Designing an antibody Fv against ribosomal protein L38E

The target is the large-subunit ribosomal protein L38E from Ignicoccus.

Target sequence: MQSFEELDKRVLSQPNKNVVRCKVTKGAEKSKVKVITSRRMYVIIIPTEKLDEVLNAIKEKTGCENVEIYE

Starting antibody, heavy then light chain, each numbered sequentially: VH: EVQLVESGGGLVQPGGSLRLSCAASGYTFSYYSIHWVRQAPGKGLEWIGGISPYQGRTIFSPKFKGRFTISADTSKNTAYLQMNSLRAEDTAVYYCARSDISNAFDYWGQGTLVTVSS VL: DIQMTQSPSSLSASVGDRVTITCRASSSDVYIKVHWYQQKPGKAPKLLIYSTSRLQSGVPSRFSGSRSGTDFTLTISSLQPEDFATYYCQQSLSSSSPPTFGQGTKVEIK

Co-folded model of the target and the binder:
Amino acid sequence: MQSFEELDKRVLSQPNKNVVRCKVTKGAEKSKVKVITSRRMYVIIIPTEKLDEVLNAIKEKTGCENVEIYE
Amino acid sequence: EVQLVESGGGLVQPGGSLRLSCAASGYTFSYYSIHWVRQAPGKGLEWIGGISPYQGRTIFSPKFKGRFTISADTSKNTAYLQMNSLRAEDTAVYYCARSDISNAFDYWGQGTLVTVSS
Amino acid sequence: DIQMTQSPSSLSASVGDRVTITCRASSSDVYIKVHWYQQKPGKAPKLLIYSTSRLQSGVPSRFSGSRSGTDFTLTISSLQPEDFATYYCQQSLSSSSPPTFGQGTKVEIK
Repeated sequence: MQSFEELDKRVLSQPNKNVVRCKVTKGAEKSKVKVITSRRMYVIIIPTEKLDEVLNAIKEKTGCENVEIYE
Repeated sequence: EVQLVESGGGLVQPGGSLRLSCAASGYTFSYYSIHWVRQAPGKGLEWIGGISPYQGRTIFSPKFKGRFTISADTSKNTAYLQMNSLRAEDTAVYYCARSDISNAFDYWGQGTLVTVSS
Repeated sequence: DIQMTQSPSSLSASVGDRVTITCRASSSDVYIKVHWYQQKPGKAPKLLIYSTSRLQSGVPSRFSGSRSGTDFTLTISSLQPEDFATYYCQQSLSSSSPPTFGQGTKVEIK
């Protein structure tokens, strides 16, 4: 899983996605986002400037707002 | 840059109706919820309700449920507040605001004044 | 619903003073977060502090937020001329729970 677009199509936009939490490793230029479901973990790397947009998209599409950010 | 612009305010008689618009730009509209907050002259901030545009779900303060409705048109990047059965106590500046992942209101419009008087 | 009791309702202070404003939540829920806004006359509120203690981008570091039990505090370490305004707290628990605002605190020049 390499991009937010792929994550969106395959996980976030699917019924019964059951996203439990997100863990974020925030870097200066790149951030790693772990999307944790009841069955598996998905990992993407995104530009840090897109982090807020990505986290809000996950919240709006899945209802998950349980986010842990590590800097 | 993120911008929210309210419109549709004005003078209305008691018992009347008015629809306010909140035009959003500078971000992906469906990724953030939009909320309506009002402020009567000389008073504090009062939350009315909000909408999640992606799913179309609304949440309301119990005080306003039944008289006010909230909708969104994602093709126009616009949220709406429909106000019915207006009363003098509904006189206020009406703001729209975007909610972030922390449920804080990170961007606000400049507000639109609604005056309800005979 | 969670009520926020904000105090004081007004205060007078001089440039350079340390100013403290408190909001007390009616619930001890550890997941409550409080956000702080500044509002000047005729203007929309502006977000200063989110998630209790995090500084919003572009906001001077003299503003800070903290929590102790049910008390949430906004502190201005050294009041500046542009800080004379009304301040509001707002609680949030989740996107499905109604947020509520405190009553506001007007900070006036002495």

Every structure, contact and ranking described here was computed, and none was measured at the bench.

The first candidate carried heavy Y32→N/N103→D, and it was expected to hurt badly, so the starting design remained the parent. In the parent, Y32 in CDR-H1 hydrogen-bonded to target D52 and packed against N56, while N103 in CDR-H3 hydrogen-bonded to K59 and E65. In the candidate the antibody sat elsewhere on the target: N32 lay against Y70, and D103 formed salt bridges with R21 and K23. The new aspartate may have favored that basic patch over the original, more acidic site.

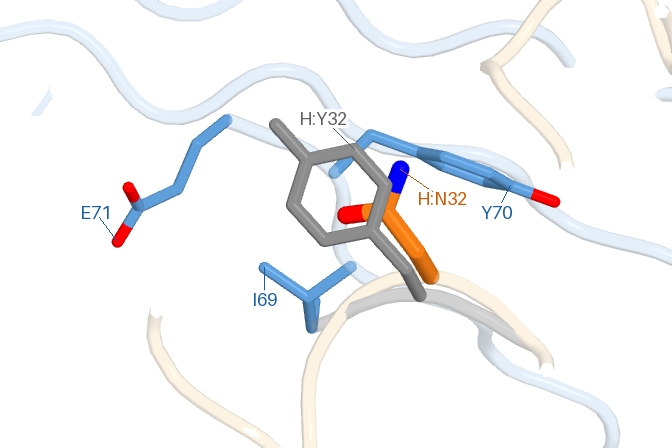
Heavy Y32→N, with the old side chain in gray, the new one in orange and target residues I69, Y70 and E71 in blue; the old binder is laid onto the new pose. Throughout, dashed lines are the polar contacts of just the one model drawn; the text follows the consensus of the predictions, so the two can differ.

Next came heavy S52→K/I101→M. This pair was expected to hurt, and the parent stood. S52, in CDR-H2, had hydrogen-bonded to target E60; K52 only packed against it. In CDR-H3, I101 had touched L55, K59, E65 and V67, whereas M101 kept L55, gained N56 and lost the rest. Its backbone hydrogen bond to N56 survived. The smaller contact area at 101 probably contributed, though the two mutations were never separated.

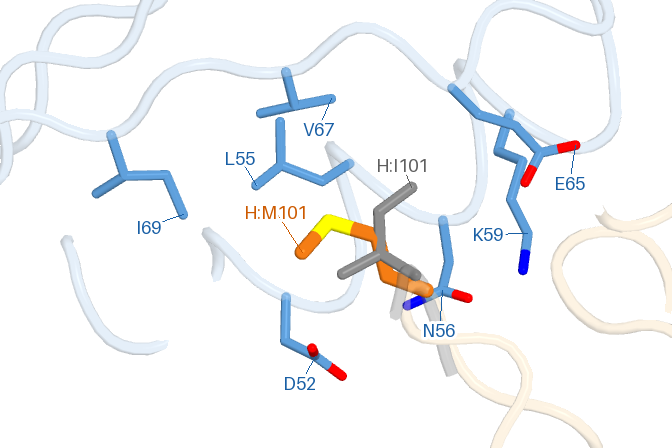
Heavy I101→M beside target residues including L55, N56, K59, E65 and V67.

Another candidate combined heavy Y31→R/Y54→H/D100→P, and a large loss was expected. The parent was kept. Y31 in CDR-H1 had packed against target E53 and A57, Y54 in CDR-H2 against K61, and the backbone of D100 in CDR-H3 had hydrogen-bonded to K59. With all three replaced, the model could not place the antibody with any confidence, so there are no new contacts to read. Losing two large tyrosines at once is a plausible part of the reason.

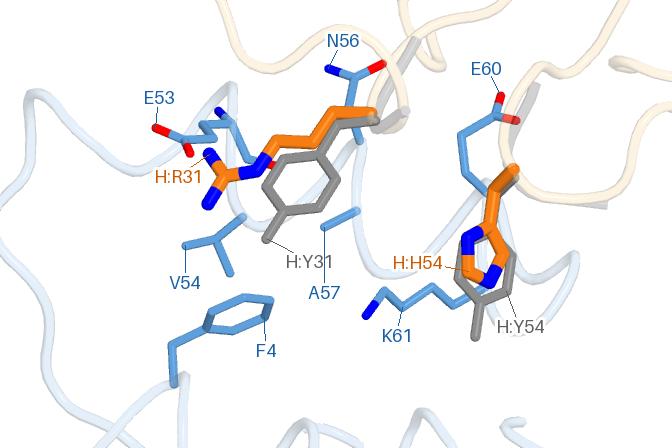
Heavy Y31→R and Y54→H, laid onto the earlier design's pose, near target residues including E53, A57, E60 and K61.

Heavy D100→N was then tried alone. It was expected to help, and it became the new parent. N100 only grazed D52, N56 and K59, and the backbone bond from position 100 to K59 was gone. Nearby, the backbone of I101 switched its hydrogen bond from N56 to D52. The contact list does not obviously improve, but removing a negative charge close to acidic D52 may have eased repulsion.

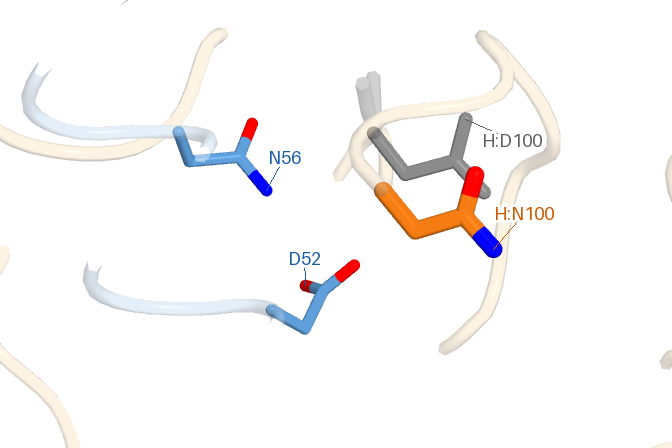
Heavy D100→N with target residues D52 and N56.

The following candidate paired heavy S33→A with light S95→L. It was expected to hurt, leaving the parent in place. Light S95, in CDR-L3, hydrogen-bonded to target E65 through both its backbone and its side chain. L95 kept the backbone bond and packed against K59, G63 and E65, but a greasy side chain cannot hydrogen-bond to the acid, which may explain the loss. Heavy position 33, in CDR-H1, merely brushed E60 before and after, while heavy Y32 lost its contacts with E53.

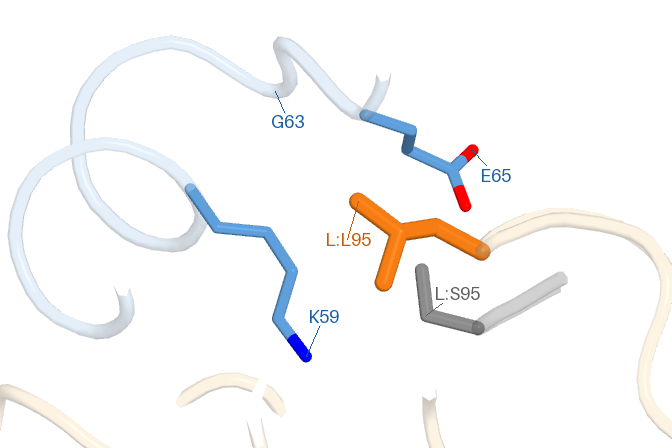
Light S95→L with target residues K59, G63 and E65.

Heavy S30→E/S99→D, joined by light S95→Y, made up the next candidate. The combination was expected to hurt badly, and the parent did not change. Heavy D99, in CDR-H3, gained a salt bridge with target K59 but also sat near E60, a like charge. E30, in CDR-H1, only skimmed E60. Light Y95 packed against K59, G63 and E65 and, like leucine, gave up the side-chain bond to E65. Heavy Y32 also lost its bond to D52. Adding two acids to a site already rich in them probably did not help.

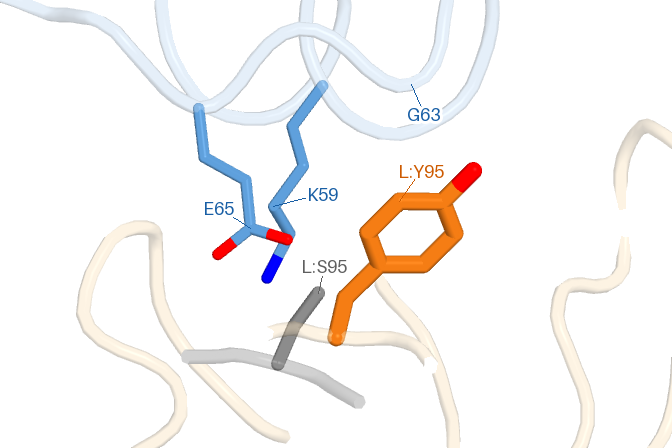
Light S95→Y with target residues K59, G63 and E65.

Two CDR-H3 mutations, heavy N100→G/N103→D, followed. They were expected to hurt badly, and the parent was retained. N103 had hydrogen-bonded to target E65, and N100 had touched D52, N56 and K59 only lightly. No trustworthy placement emerged for the candidate. Aspartate at 103 would carry the same charge as E65, a likely problem, but the glycine could equally be to blame.

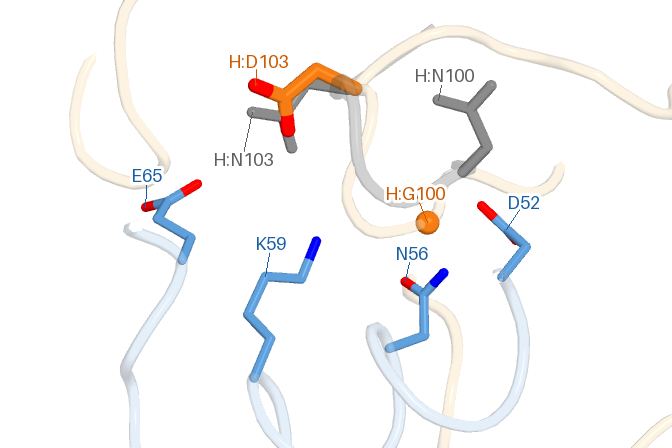
Heavy N100→G and N103→D, laid onto the earlier design's pose, with target residues D52, N56, K59 and E65.

Heavy I101→L was next tested with light S94→N, and little change was expected either way; the parent stayed. L101 packed against the same target residues as isoleucine, L55, N56 and K59, though its backbone hydrogen bond moved from D52 to K59. Light position 94, in CDR-L3, grazed E65 in both versions. Swapping one greasy side chain for another of the same size fits so flat a result.

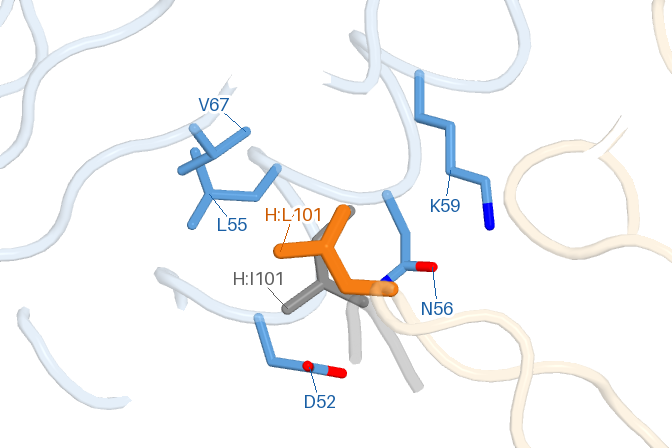
Heavy I101→L with target residues D52, L55, N56, K59 and V67.

For heavy S30→N/S99→R, too, the expected difference was negligible, and the parent was not replaced. N30 touched target E60 as faintly as serine had. R99 came near K59, a like charge, and heavy N103 lost its hydrogen bond to E65, while I101 gained contact with D52. These small shifts do not clearly explain the result.

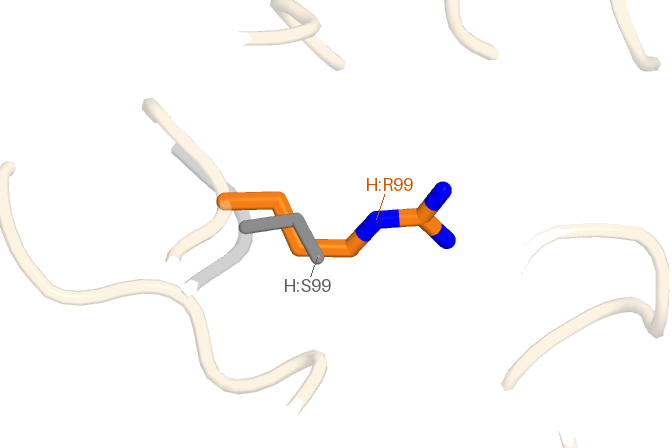
Heavy S99→R, with no target residue close enough to be drawn.

A candidate with heavy Q55→K/I101→S was expected to help, and it took over as the parent. S101 kept the backbone hydrogen bond to target D52 and added one from its side chain, while still packing against L55 and N56; contact with K59 was given up. K55, in CDR-H2, just grazed K61. N100 and N103 each regained a hydrogen bond to K59. A small polar side chain beside an acid is a sensible match, although this test does not separate S101 from K55.

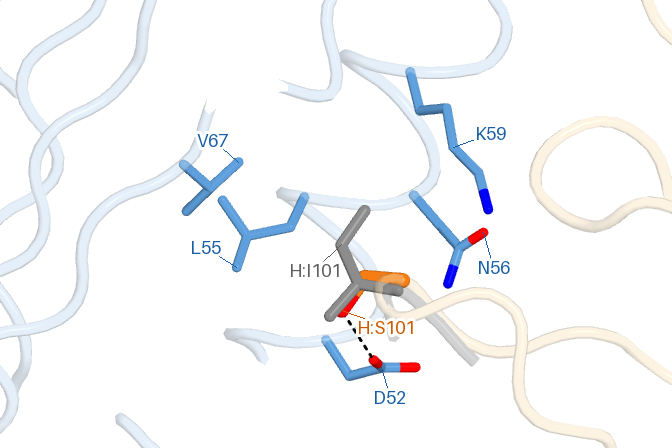
Heavy I101→S with target residues D52, L55, N56, K59 and V67.

Light S95→D was examined by itself. It was expected to hurt, and the parent held. D95 gained a salt bridge with target K59 and kept the backbone hydrogen bond to E65, but its side chain no longer bonded to E65 and now lay close to both E60 and E65. Repulsion from those two acids probably outweighed the attraction to one lysine. Heavy N103 lost its bond to E65 as well.

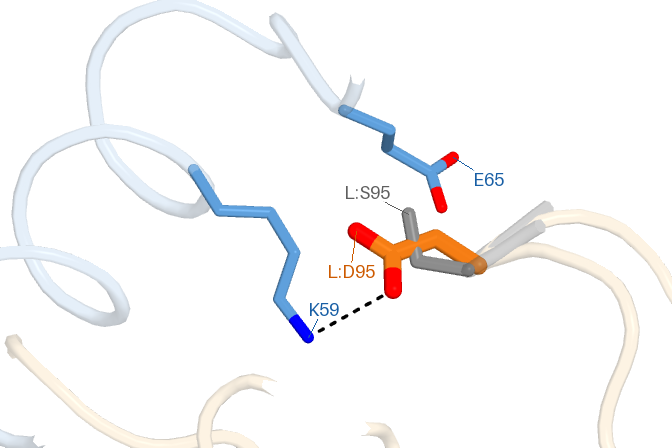
Light S95→D with target residues K59 and E65.

Heavy K55→N/N100→D/S101→I came next, and the combination was expected to hurt badly. The parent was unchanged. I101 packed against target L55, K59 and V67 and bonded through its backbone to N56, but both hydrogen bonds to D52 disappeared. D100 kept the backbone bond to K59 that N100 had made, and N55 only skimmed E60. Losing the polar link to D52 while restoring a negative charge nearby could account for the drop, though the shares cannot be divided.

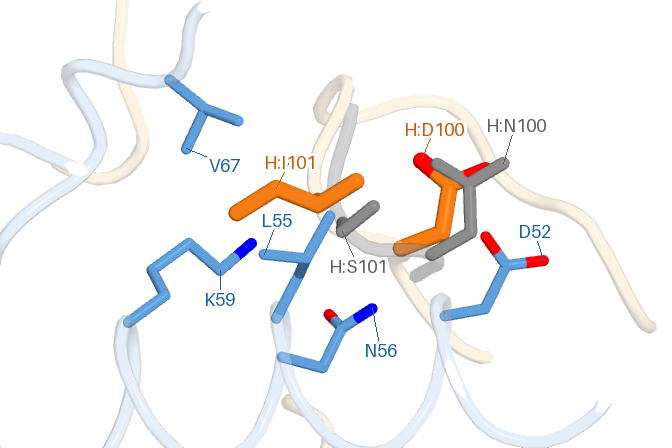
Heavy N100→D and S101→I with target residues D52, L55, N56, K59 and V67.

The next candidate carried heavy Y32→H/S101→I and light K33→R. It was expected to hurt, so the parent remained. Y32 had hydrogen-bonded to target D52 and to the backbone of E53, and packed against E53 and N56; H32 contacted N56 alone. I101 again lost both bonds to D52. Light position 33, in CDR-L1, had no steady contact in either version. The smaller histidine ring probably covers less of the target than tyrosine.

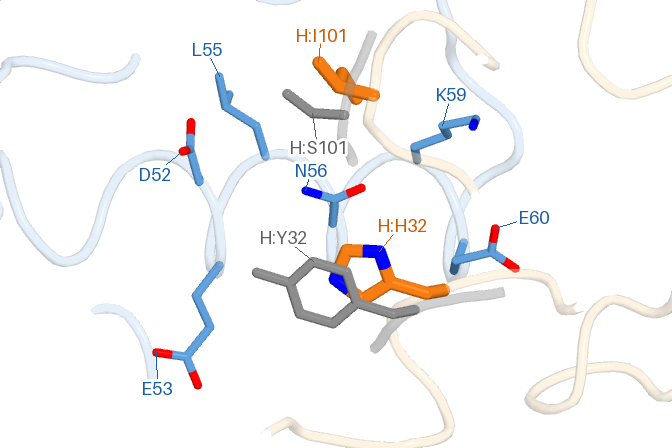
Heavy Y32→H and S101→I near target residues including D52, E53, L55, N56 and K59.

Heavy Y32→E/S99→T with light R54→L was then modelled. It was expected to hurt badly, and the parent was carried on. No reliable pose was found. Before the change, light R54, in CDR-L2, had formed a salt bridge with target E71, which leucine cannot do. Glutamate at heavy 32 would face acidic D52 and E53, so charge may have worked against the candidate at both places.

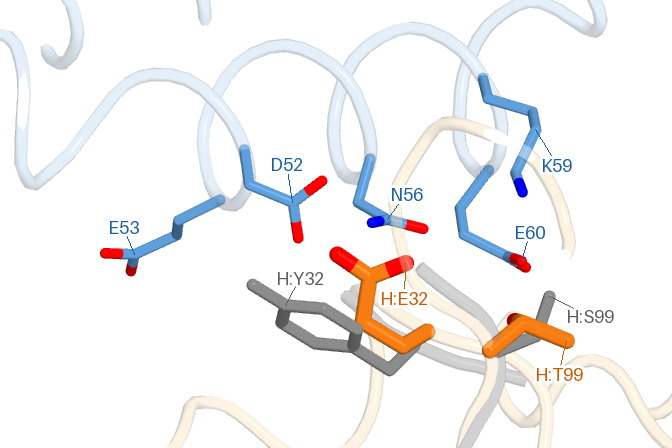
Heavy Y32→E and S99→T, laid onto the earlier design's pose, near target residues including D52, E53, N56 and K59.

Heavy Y54→W/S99→T and light S96→N formed another candidate. It was expected to help and became the parent. W54 packed against target S13 as well as K61, where tyrosine had reached only K61. The backbone of T99 now hydrogen-bonded to N56, and light N96 grazed E65 much as serine had. Heavy Y31 gained packing and a hydrogen bond with D8, and S33 a hydrogen bond with E60. The larger aromatic ring plausibly helped, but the three mutations were not tested apart.

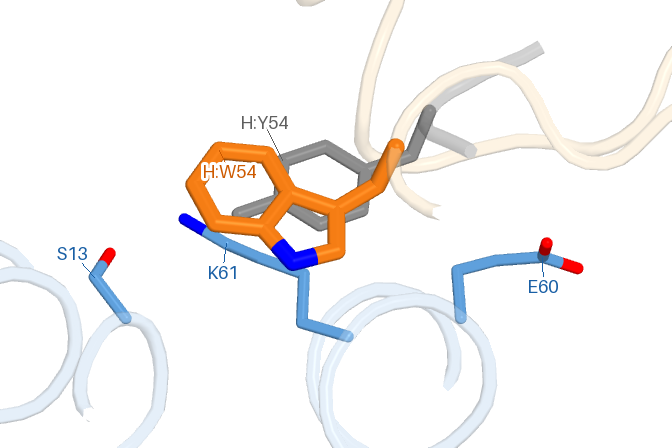
Heavy Y54→W with target residues S13, E60 and K61.

That candidate is the overall best, and is predicted to be a far stronger design than the starting antibody.

Final design: VH: EVQLVESGGGLVQPGGSLRLSCAASGYTFSYYSIHWVRQAPGKGLEWIGGISPWKGRTIFSPKFKGRFTISADTSKNTAYLQMNSLRAEDTAVYYCARTNSSNAFDYWGQGTLVTVSS VL: DIQMTQSPSSLSASVGDRVTITCRASSSDVYIKVHWYQQKPGKAPKLLIYSTSRLQSGVPSRFSGSRSGTDFTLTISSLQPEDFATYYCQQSLSSNSPPTFGQGTKVEIK

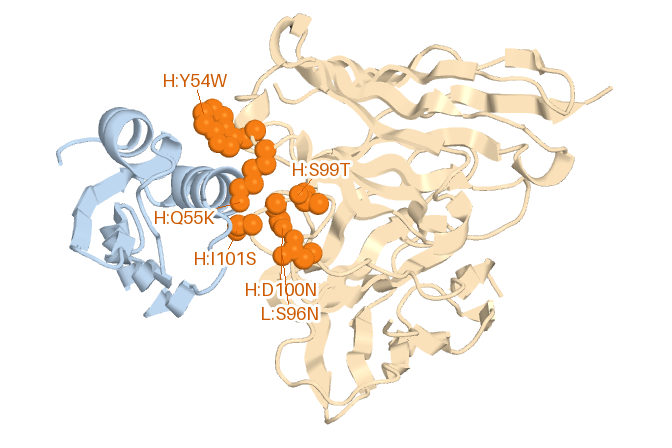
The whole final complex, with the target in pale blue, the binder in pale orange and the side chains that differ from the start as orange spheres.

This target presents an acidic surface dotted with lysines, and the predictions favor a binder that meets it with aromatic and small polar side chains. In the heavy chain, they favor tyrosine at 31 and 32: every replacement tried there was expected to hurt, though always in company. A large aromatic suits 54, where tryptophan reaches S13 and K61. Position 100 favors neutral asparagine over aspartate, the clearest lesson in CDR-H3 because that swap was tested alone. At 101, serine bonded to D52 appears better than isoleucine, while leucine matched isoleucine and methionine came with a loss. Asparagine looks best kept at 103, and serine at 52 and 33, where it can hydrogen-bond to E60. Positions 55 and 99 remain unsettled.

In the light chain, a small polar serine suits 95: aspartate alone was expected to hurt, and leucine and tyrosine appeared only in losing combinations. Arginine at 54 is worth keeping for its salt bridge with E71. Above all, the predictions advise against adding acids near D52, E53, E60 and E65, even where a lysine offers a salt bridge.